User: What surface does this 68-residue minibinder cover on its target, a DUF3085 domain-containing protein from Myxococcia?

Target: MIKATDIADGIVLHLDPDELEAGGGRCSASGAGRVQGSHFFVCIASDERSGNWVPLFSAPGPGRELVPNEAKSGHPRWCESATWYPSDQVWQAPHAAAIAAAIAGGDLSGAGVRNALSEAGVDLIYAAALG

Starting binder: LEEILIIHKEILRKLRAIYKKLKKIKKKSKSKKIIKIVEFLMGIYLEIVRVLREIYKAVIKEMKKEAQ

The two are predicted to dock like this:
């Protein structure tokens, strides 16, 4: 089970965005741009209480760029899938909200393996999300 | 502190625009010399972005203290 102390830059969790909002998470995008349904999210900045998260998509789209698979570590379902990061969508959420959203999003690690993105991968996504 | 975040965002926007131009040059170029120069510049971009991310985290932490 994910604890608040496990949340650090680069952790990747499969989160339910409705649960993320219910727990106090806030999304910078509105309407059709806001992610719908459970997706992988990457933490791009965190502290003791809260973190910033970016949803990752399984399909290309406007303003989306491919996450380099070389930057991924963890379960093969994460590492080997094609995923895209958006521009101008970032979430801010308390760690408790992220934990509740992860429980609702299910565990795609299978064997307790933590999914992650390297520092270089996080840097790419951070610049797109906050630039 | 909010003014620092505004400036921070402007810097990121300008850097990202440069990065996108570098990617286009790399994609179109047939010259190995030009590709190596562009890859070097893209590495510098990532180094600057890393520093900006640490600054962002520090500023956000300080803003949370002031909100208490």
């Amino acid at each position: 089970m994910i604890k608040a102390t496990d949340i650090a830059d680069g952790i990747v969790l499969h989160l339910d965005p409705d649960e993320l909002e219910a727990g106090g998470g806030r999304c910078s995008a509105s309407g059709a741009g806001r992610v719908q349904g459970s997706h992988f999210f990457v933490c791009i900045a965190s502290d003791e209480r809260s973190g910033n998260w970016v949803p990752l998509f399984s399909a290309p789209g406007p303003g989306r760029e491919l996450v380099p698979n070389e930057a991924k570590s963890g379960h093969p379902r994460w590492c080997e899938s094609a995923t895209w990061y958006p521009s101008d969508q970032v979430w801010q959420a308390p760690h408790a909200a992220a934990i509740a959203a992860a429980i609702a999003g299910g565990d795609l690690s299978g064997a307790g393996v933590r999914n992650a993105l390297s520092e270089a991968g996080v840097d790419l996504i951070y610049a797109a999300a906050l630039g | 502190l909010e003014e620092i975040l505004i400036i921070h965002k402007e810097i990121l926007r300008k850097l990202r625009a440069i990065y996108k131009k570098l990617k286009k040059i790399k994609k179109k170029s047939k010259s190995k010399k030009i590709i190596k120069i562009v890859e070097f510049l893209m590495g510098i971009y990532l180094e600057i972005v890393r520093v900006l991310r640490e600054i962002y985290k520090a500023v956000i932490k300080e803003m949370k203290k002031e909100a208490q």

Advisor: Its two helices cover the target's C-terminal helix and the neighboring strands and loops, a surface mixing acidic and nonpolar side chains. All structures and binding outcomes here are computed, and none has been tested experimentally. Each round mutates the parent, the best binder so far.

User: Y19, in binder helix 1, rests on target L124. In helix 2, R50 forms salt bridges with target E119 and D123, while R53 bridges both plus D9 and touches I44, V122 and Y126. How does Y19→K/R50→A/R53→S change predicted affinity?

Advisor: Predicted affinity falls sharply, and no reliable pose emerges. Removing two arginines from an acidic patch is a plausible cause, but the three mutations cannot be judged separately.

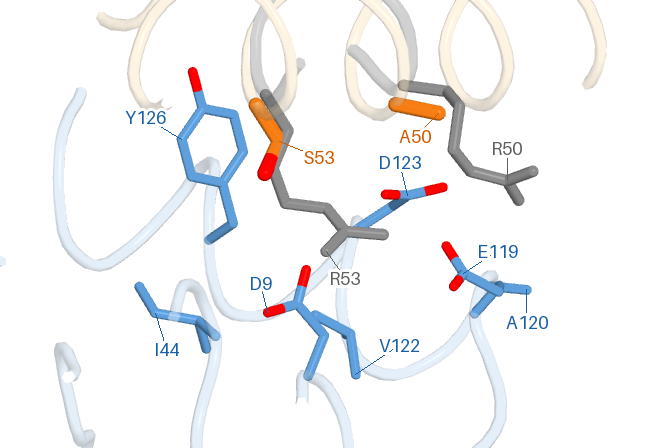
R50→A/R53→S overlaid on the parent's pose near target D9, E119 and D123, with old side chains gray, new ones orange and target residues blue. The close-ups each come from a single predicted structure, whose polar contacts are dashed; the text counts only contacts that most of the models share.

User: R13, in helix 1, lies against target G131. Is the interaction likely to be reinforced by R13→Q?

Advisor: Yes, the prediction is that it is reinforced, and this becomes the parent. Glutamine keeps the G131 contact, so the charge seems unnecessary, though the contacts don't explain the gain.

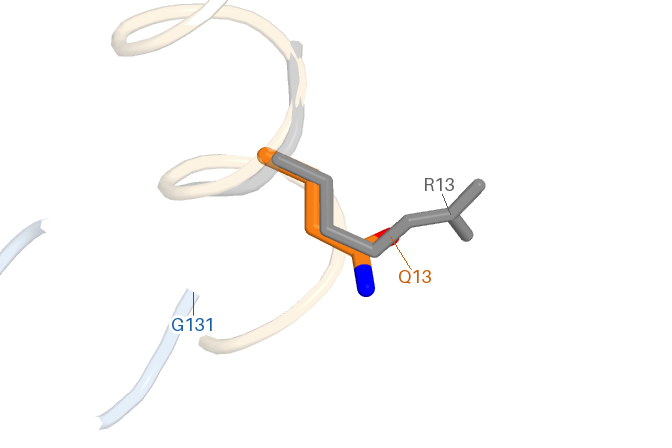
R13→Q beside target G131.

User: L12, in helix 1, nestles among target Y126, A127, L130 and G131. Could L12→F give a tighter hold?

Advisor: No, a looser hold is predicted. The binder shifts, with phenylalanine touching Y126 and L130 and making a backbone hydrogen bond with Y126, but losing A127 and G131. The ring may be too bulky for the original fit.

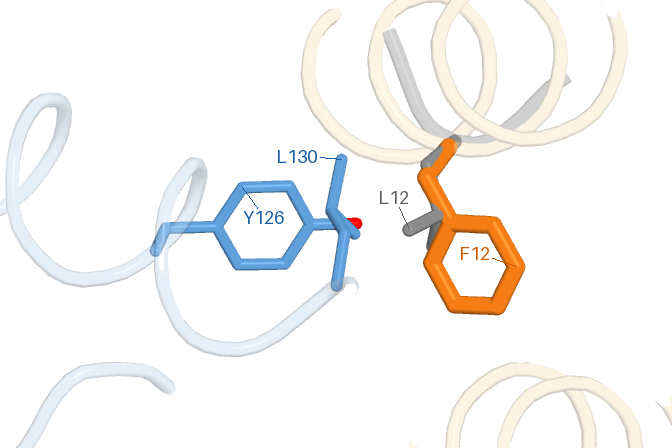
L12→F in the variant's pose, with target Y126 and L130.

User: In this parent, R53 pairs with target D9 and D123 and leans on V122 and Y126. Predict the consequence of R53→I for target engagement.

Advisor: Engagement is expected to be far weaker. The binder settles elsewhere, with isoleucine against target V90. A short, nonpolar side chain cannot link two aspartates, which suggests that arginine anchors the original pose.

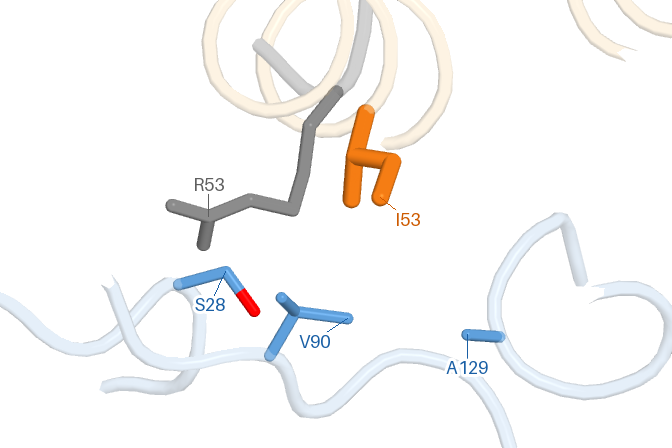
R53→I in the variant's pose, with target S28, V90 and A129.

User: Back at L12, which sits against target Y126, A127, L130 and G131, what does L12→Q do to predicted affinity?

Advisor: Predicted affinity drops steeply, leaving the pose uncertain. A polar amide probably suits this nonpolar patch poorly. Together with the phenylalanine result, that points to a hydrophobic side chain of moderate size.

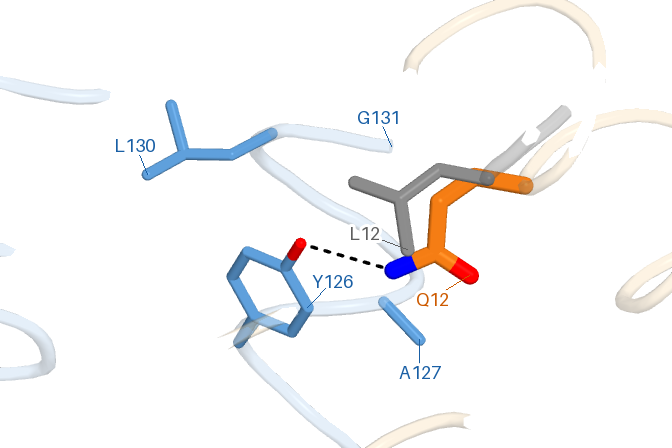
L12→Q with target Y126, A127, L130 and G131.

User: R16, in helix 1, makes a salt bridge with target E65 and touches A128. Is R16→A likely to reinforce the interaction?

Advisor: No, it is predicted to be severely undermined. Alanine makes no lasting target contact, presumably lacking both the reach to A128 and the charge to pair with E65.

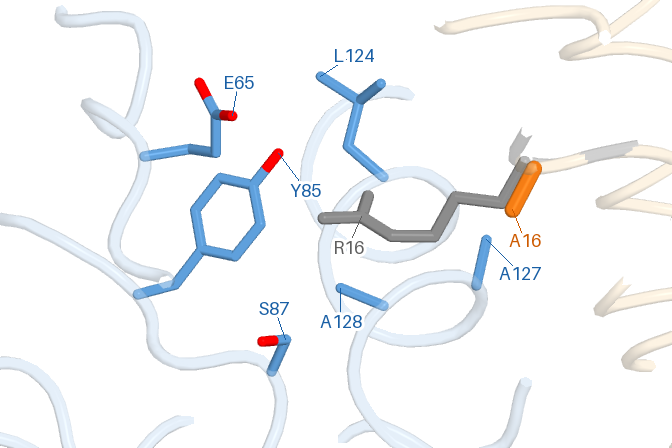
R16→A with target E65, L124, A127 and A128.

User: In helix 1, H8 rests on and hydrogen-bonds to target Y126, and K20 grazes target E65. E62, in helix 2, has no regular partner. Could H8→N/K20→F/E62→Q tighten the hold?

Advisor: Yes, the modelled hold is tighter, and all three join the parent. N8 keeps only the hydrogen bond, F20 lies against E65, and Q62 remains free of the target. Elsewhere, R16 gains target A127 and R53 a hydrogen bond to the backbone of target I44, while L12 loses L130. No single mutation can take the credit.

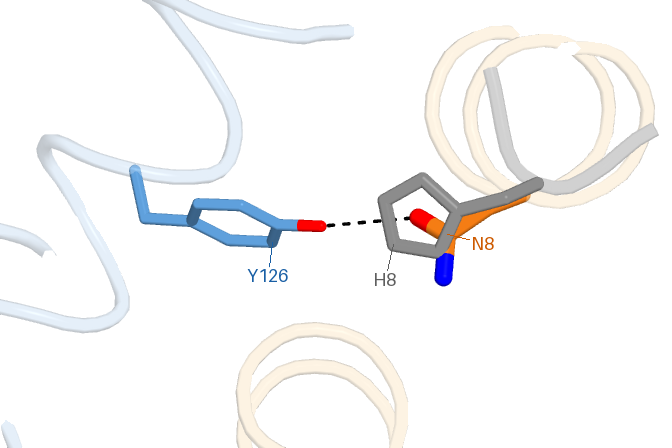
H8→N beside target Y126.

User: K64, late in helix 2, forms a salt bridge with target D47 and a hydrogen bond with target S50. What would K64→E mean for engagement?

Advisor: Much weaker engagement is predicted. The pose changes, and glutamate finds no stable partner. Reversing the charge probably turns attraction to D47 into repulsion.

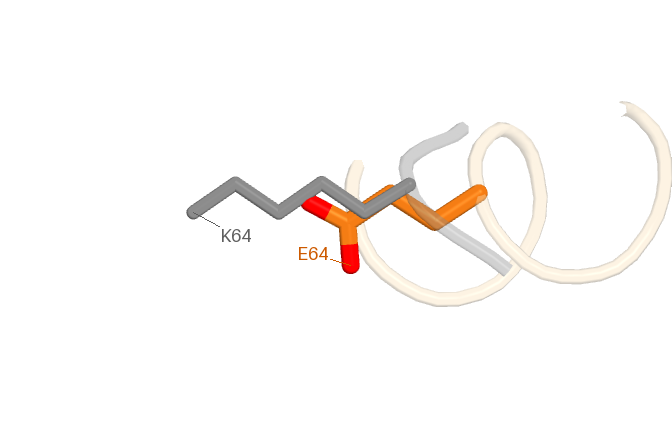
K64→E in the variant's pose, with no target residue close enough to draw.

User: I60, in helix 2, has no consistent target contact. Describe the change in predicted affinity from I60→K.

Advisor: Predicted affinity falls heavily, and the binder cannot be placed with confidence. The contacts don't explain this. Isoleucine may support the binder's own hydrophobic packing, which a charge could disturb.

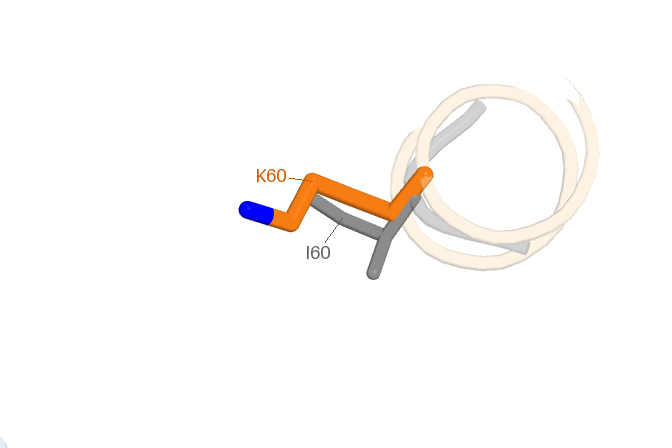
I60→K overlaid on the parent's pose, with no target residue close enough to draw.

User: R50 lies against target E119 and D123 and forms salt bridges with both. Is the interaction likely to be reinforced by R50→K?

Advisor: No, it is greatly undermined in the prediction. Lysine keeps E119 but loses D123. Positive charge alone seems insufficient, probably because arginine's broad guanidinium group can span two acids.

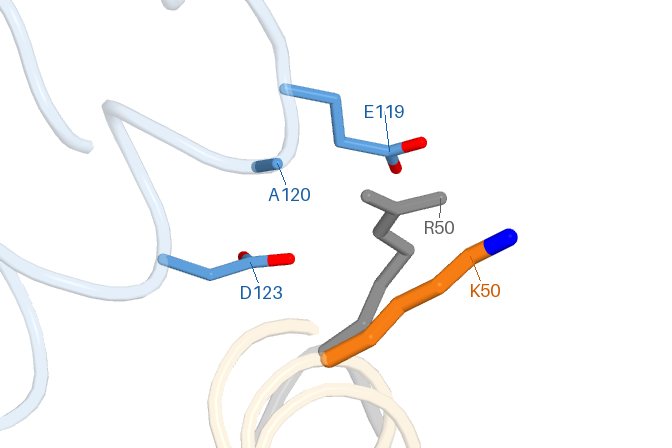
R50→K with target E119, A120 and D123.

User: F20 now rests on target E65. Could F20→Q give a tighter hold?

Advisor: No, the predicted hold stays similar, and the parent keeps F20. Glutamine hydrogen-bonds to E65, apparently a fair trade for the ring's packing.

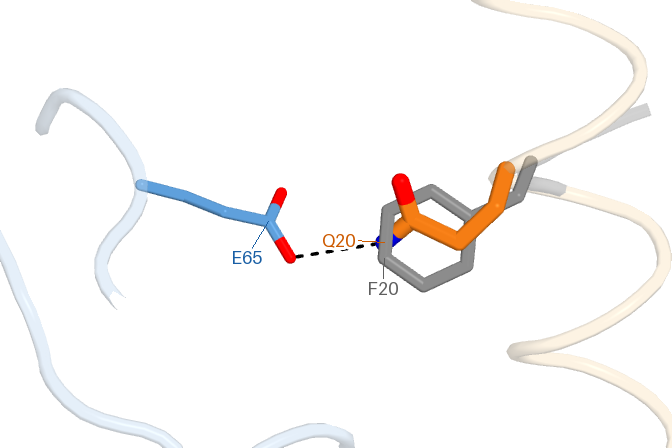
F20→Q beside target E65.

User: Q68, at the binder's nonhelical tip, only brushes target R49. Predict the consequence of Q68→F.

Advisor: Engagement is predicted to weaken. Phenylalanine has no persistent target contact. An exposed hydrophobic ring may be unfavorable, but the contacts offer little explanation.

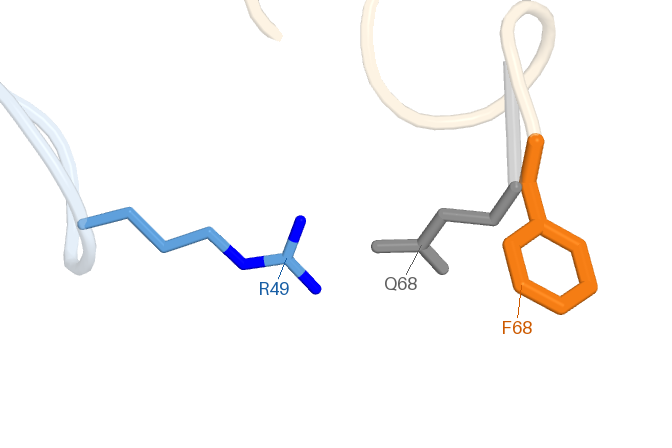
Q68→F near target R49.

User: V59, in helix 2, makes no sustained contact with the target. How does predicted affinity respond to V59→T?

Advisor: Predicted affinity rises, and T59 is carried forward. Threonine, similar in shape but more polar, makes no sustained contact either, so the interface doesn't reveal why.

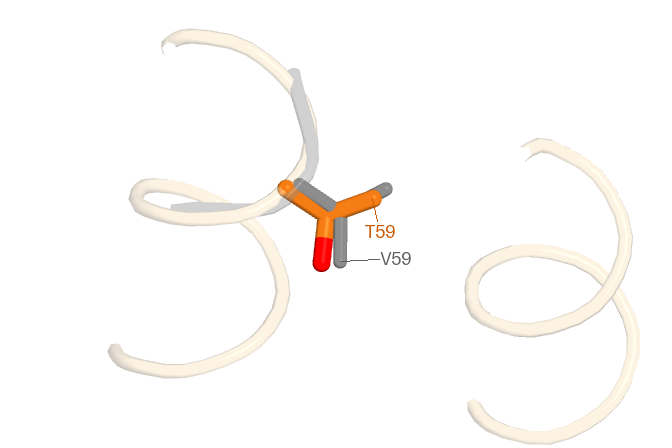
V59→T, with no target residue close enough to draw.

User: K57, in helix 2, touches target A45 and forms a salt bridge with target D9. Would K57→L reinforce the interaction?

Advisor: No, the prediction has it badly undermined, without a dependable pose. Leucine offers nonpolar surface but no charge, so losing the D9 bridge is the likely cost.

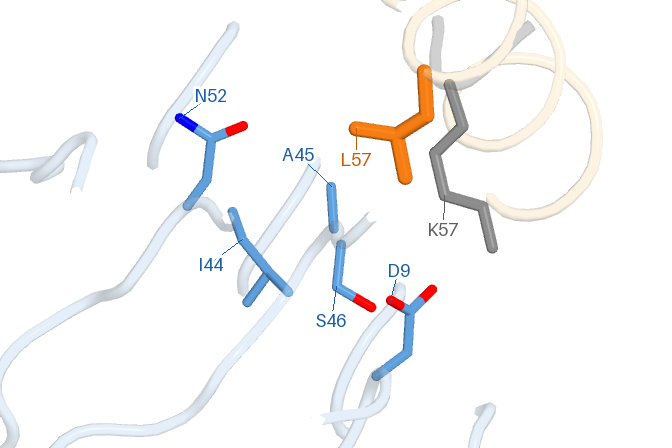
K57→L overlaid on the parent's pose near target D9 and A45.

User: V49, in helix 2, sits against target D123, Y126 and A127. Could V49→A give a tighter hold?

Advisor: No, a far looser hold is expected, and the binder's placement becomes uncertain. Alanine is probably too small to fill the space against the target helix.

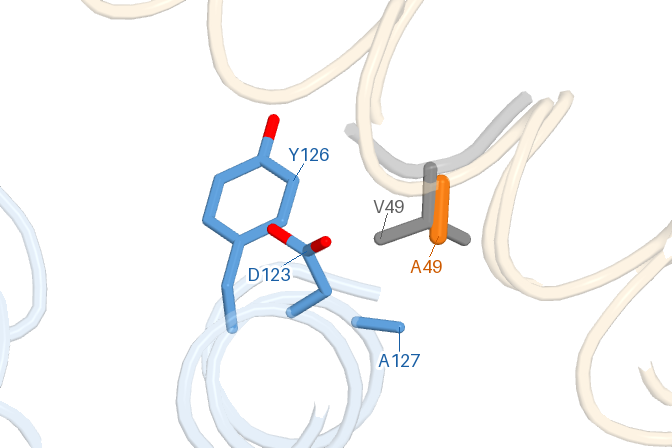
V49→A with target D123, Y126 and A127.

User: F20 contacts target E65, K64 binds target D47 and S50, and Q68 has no steady partner in this parent. Predict engagement after F20→L/K64→R/Q68→L.

Advisor: Weaker engagement is predicted. L20 only skims E65, R64 preserves both of lysine's interactions, and L68 stays unpartnered. Binder K61 gains a salt bridge with target E48. Poorer packing at 20 or a hydrophobic tip could be responsible, but neither is isolated.

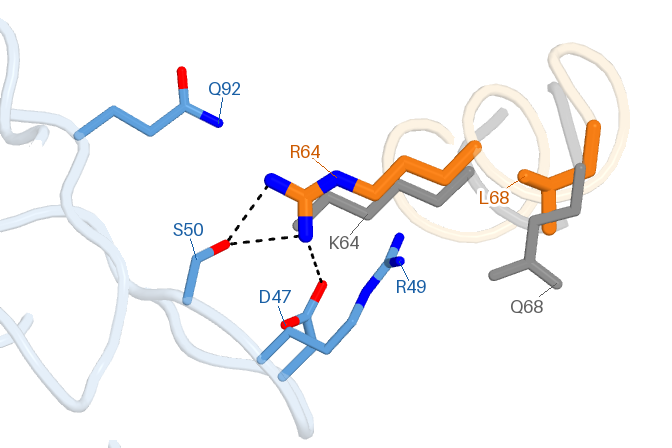
K64→R/Q68→L with target D47, R49, S50 and Q92.

User: V49 meets target D123, Y126 and A127, binder L52 makes a backbone hydrogen bond with target Y126, and K64 holds target D47 and S50. How does V49→R/L52→F/K64→L change predicted affinity?

Advisor: Predicted affinity falls drastically, with no trustworthy pose. Larger side chains at 49 and 52 may crowd the target helix, and leucine cannot form a salt bridge with D47, but their separate effects are unknown.

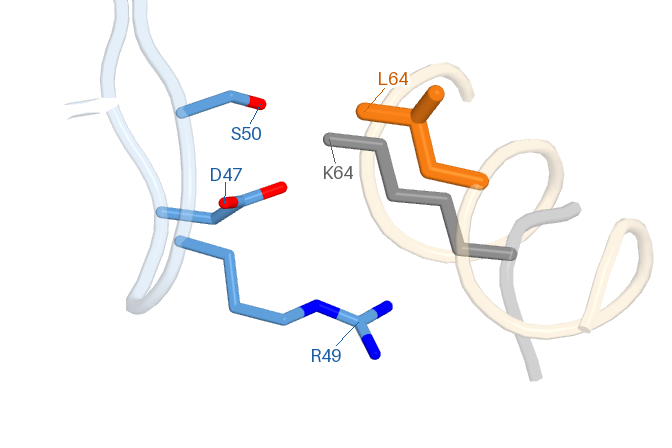
K64→L overlaid on the parent's pose near target D47, R49 and S50.

User: Which design is best overall, and what does this target want from a binder?

Advisor: The best carries H8→N/R13→Q/K20→F/V59→T/E62→Q. It has a confidently modelled interface and is predicted to bind far better than the start.

Final binder: LEEILIINKEILQKLRAIYFKLKKIKKKSKSKKIIKIVEFLMGIYLEIVRVLREIYKATIKQMKKEAQ

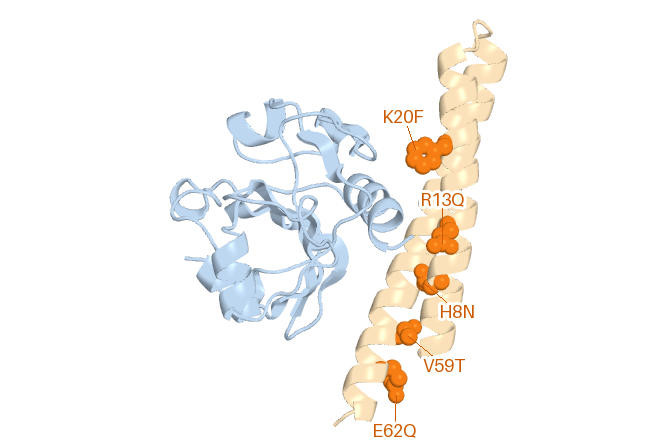
The final complex, with the target pale blue, the binder pale orange and mutated side chains as orange spheres.

The predictions favor a snug nonpolar center, with binder L12 and V49 against target Y126 and A127. Around it, they favor long, positive side chains facing the target's acids: R16 for E65, R50 for E119 and D123, R53 for D9 and D123, K57 for D9, and K64 for D47. Binder Y19 and L46 also cover target L124, and Y56 meets target A45, Y126 and L130, though none is tested alone.

The edges allow more freedom, with glutamine favored over arginine at binder position 13, and phenylalanine and glutamine about equal at 20. Outside the steady contacts, the predictions prefer threonine at 59, isoleucine at 60 and glutamine at the tip. They argue against a bulky or polar residue at 12, shrinking 49, lysine at 50, and removing or reversing the charges that meet the target's acids.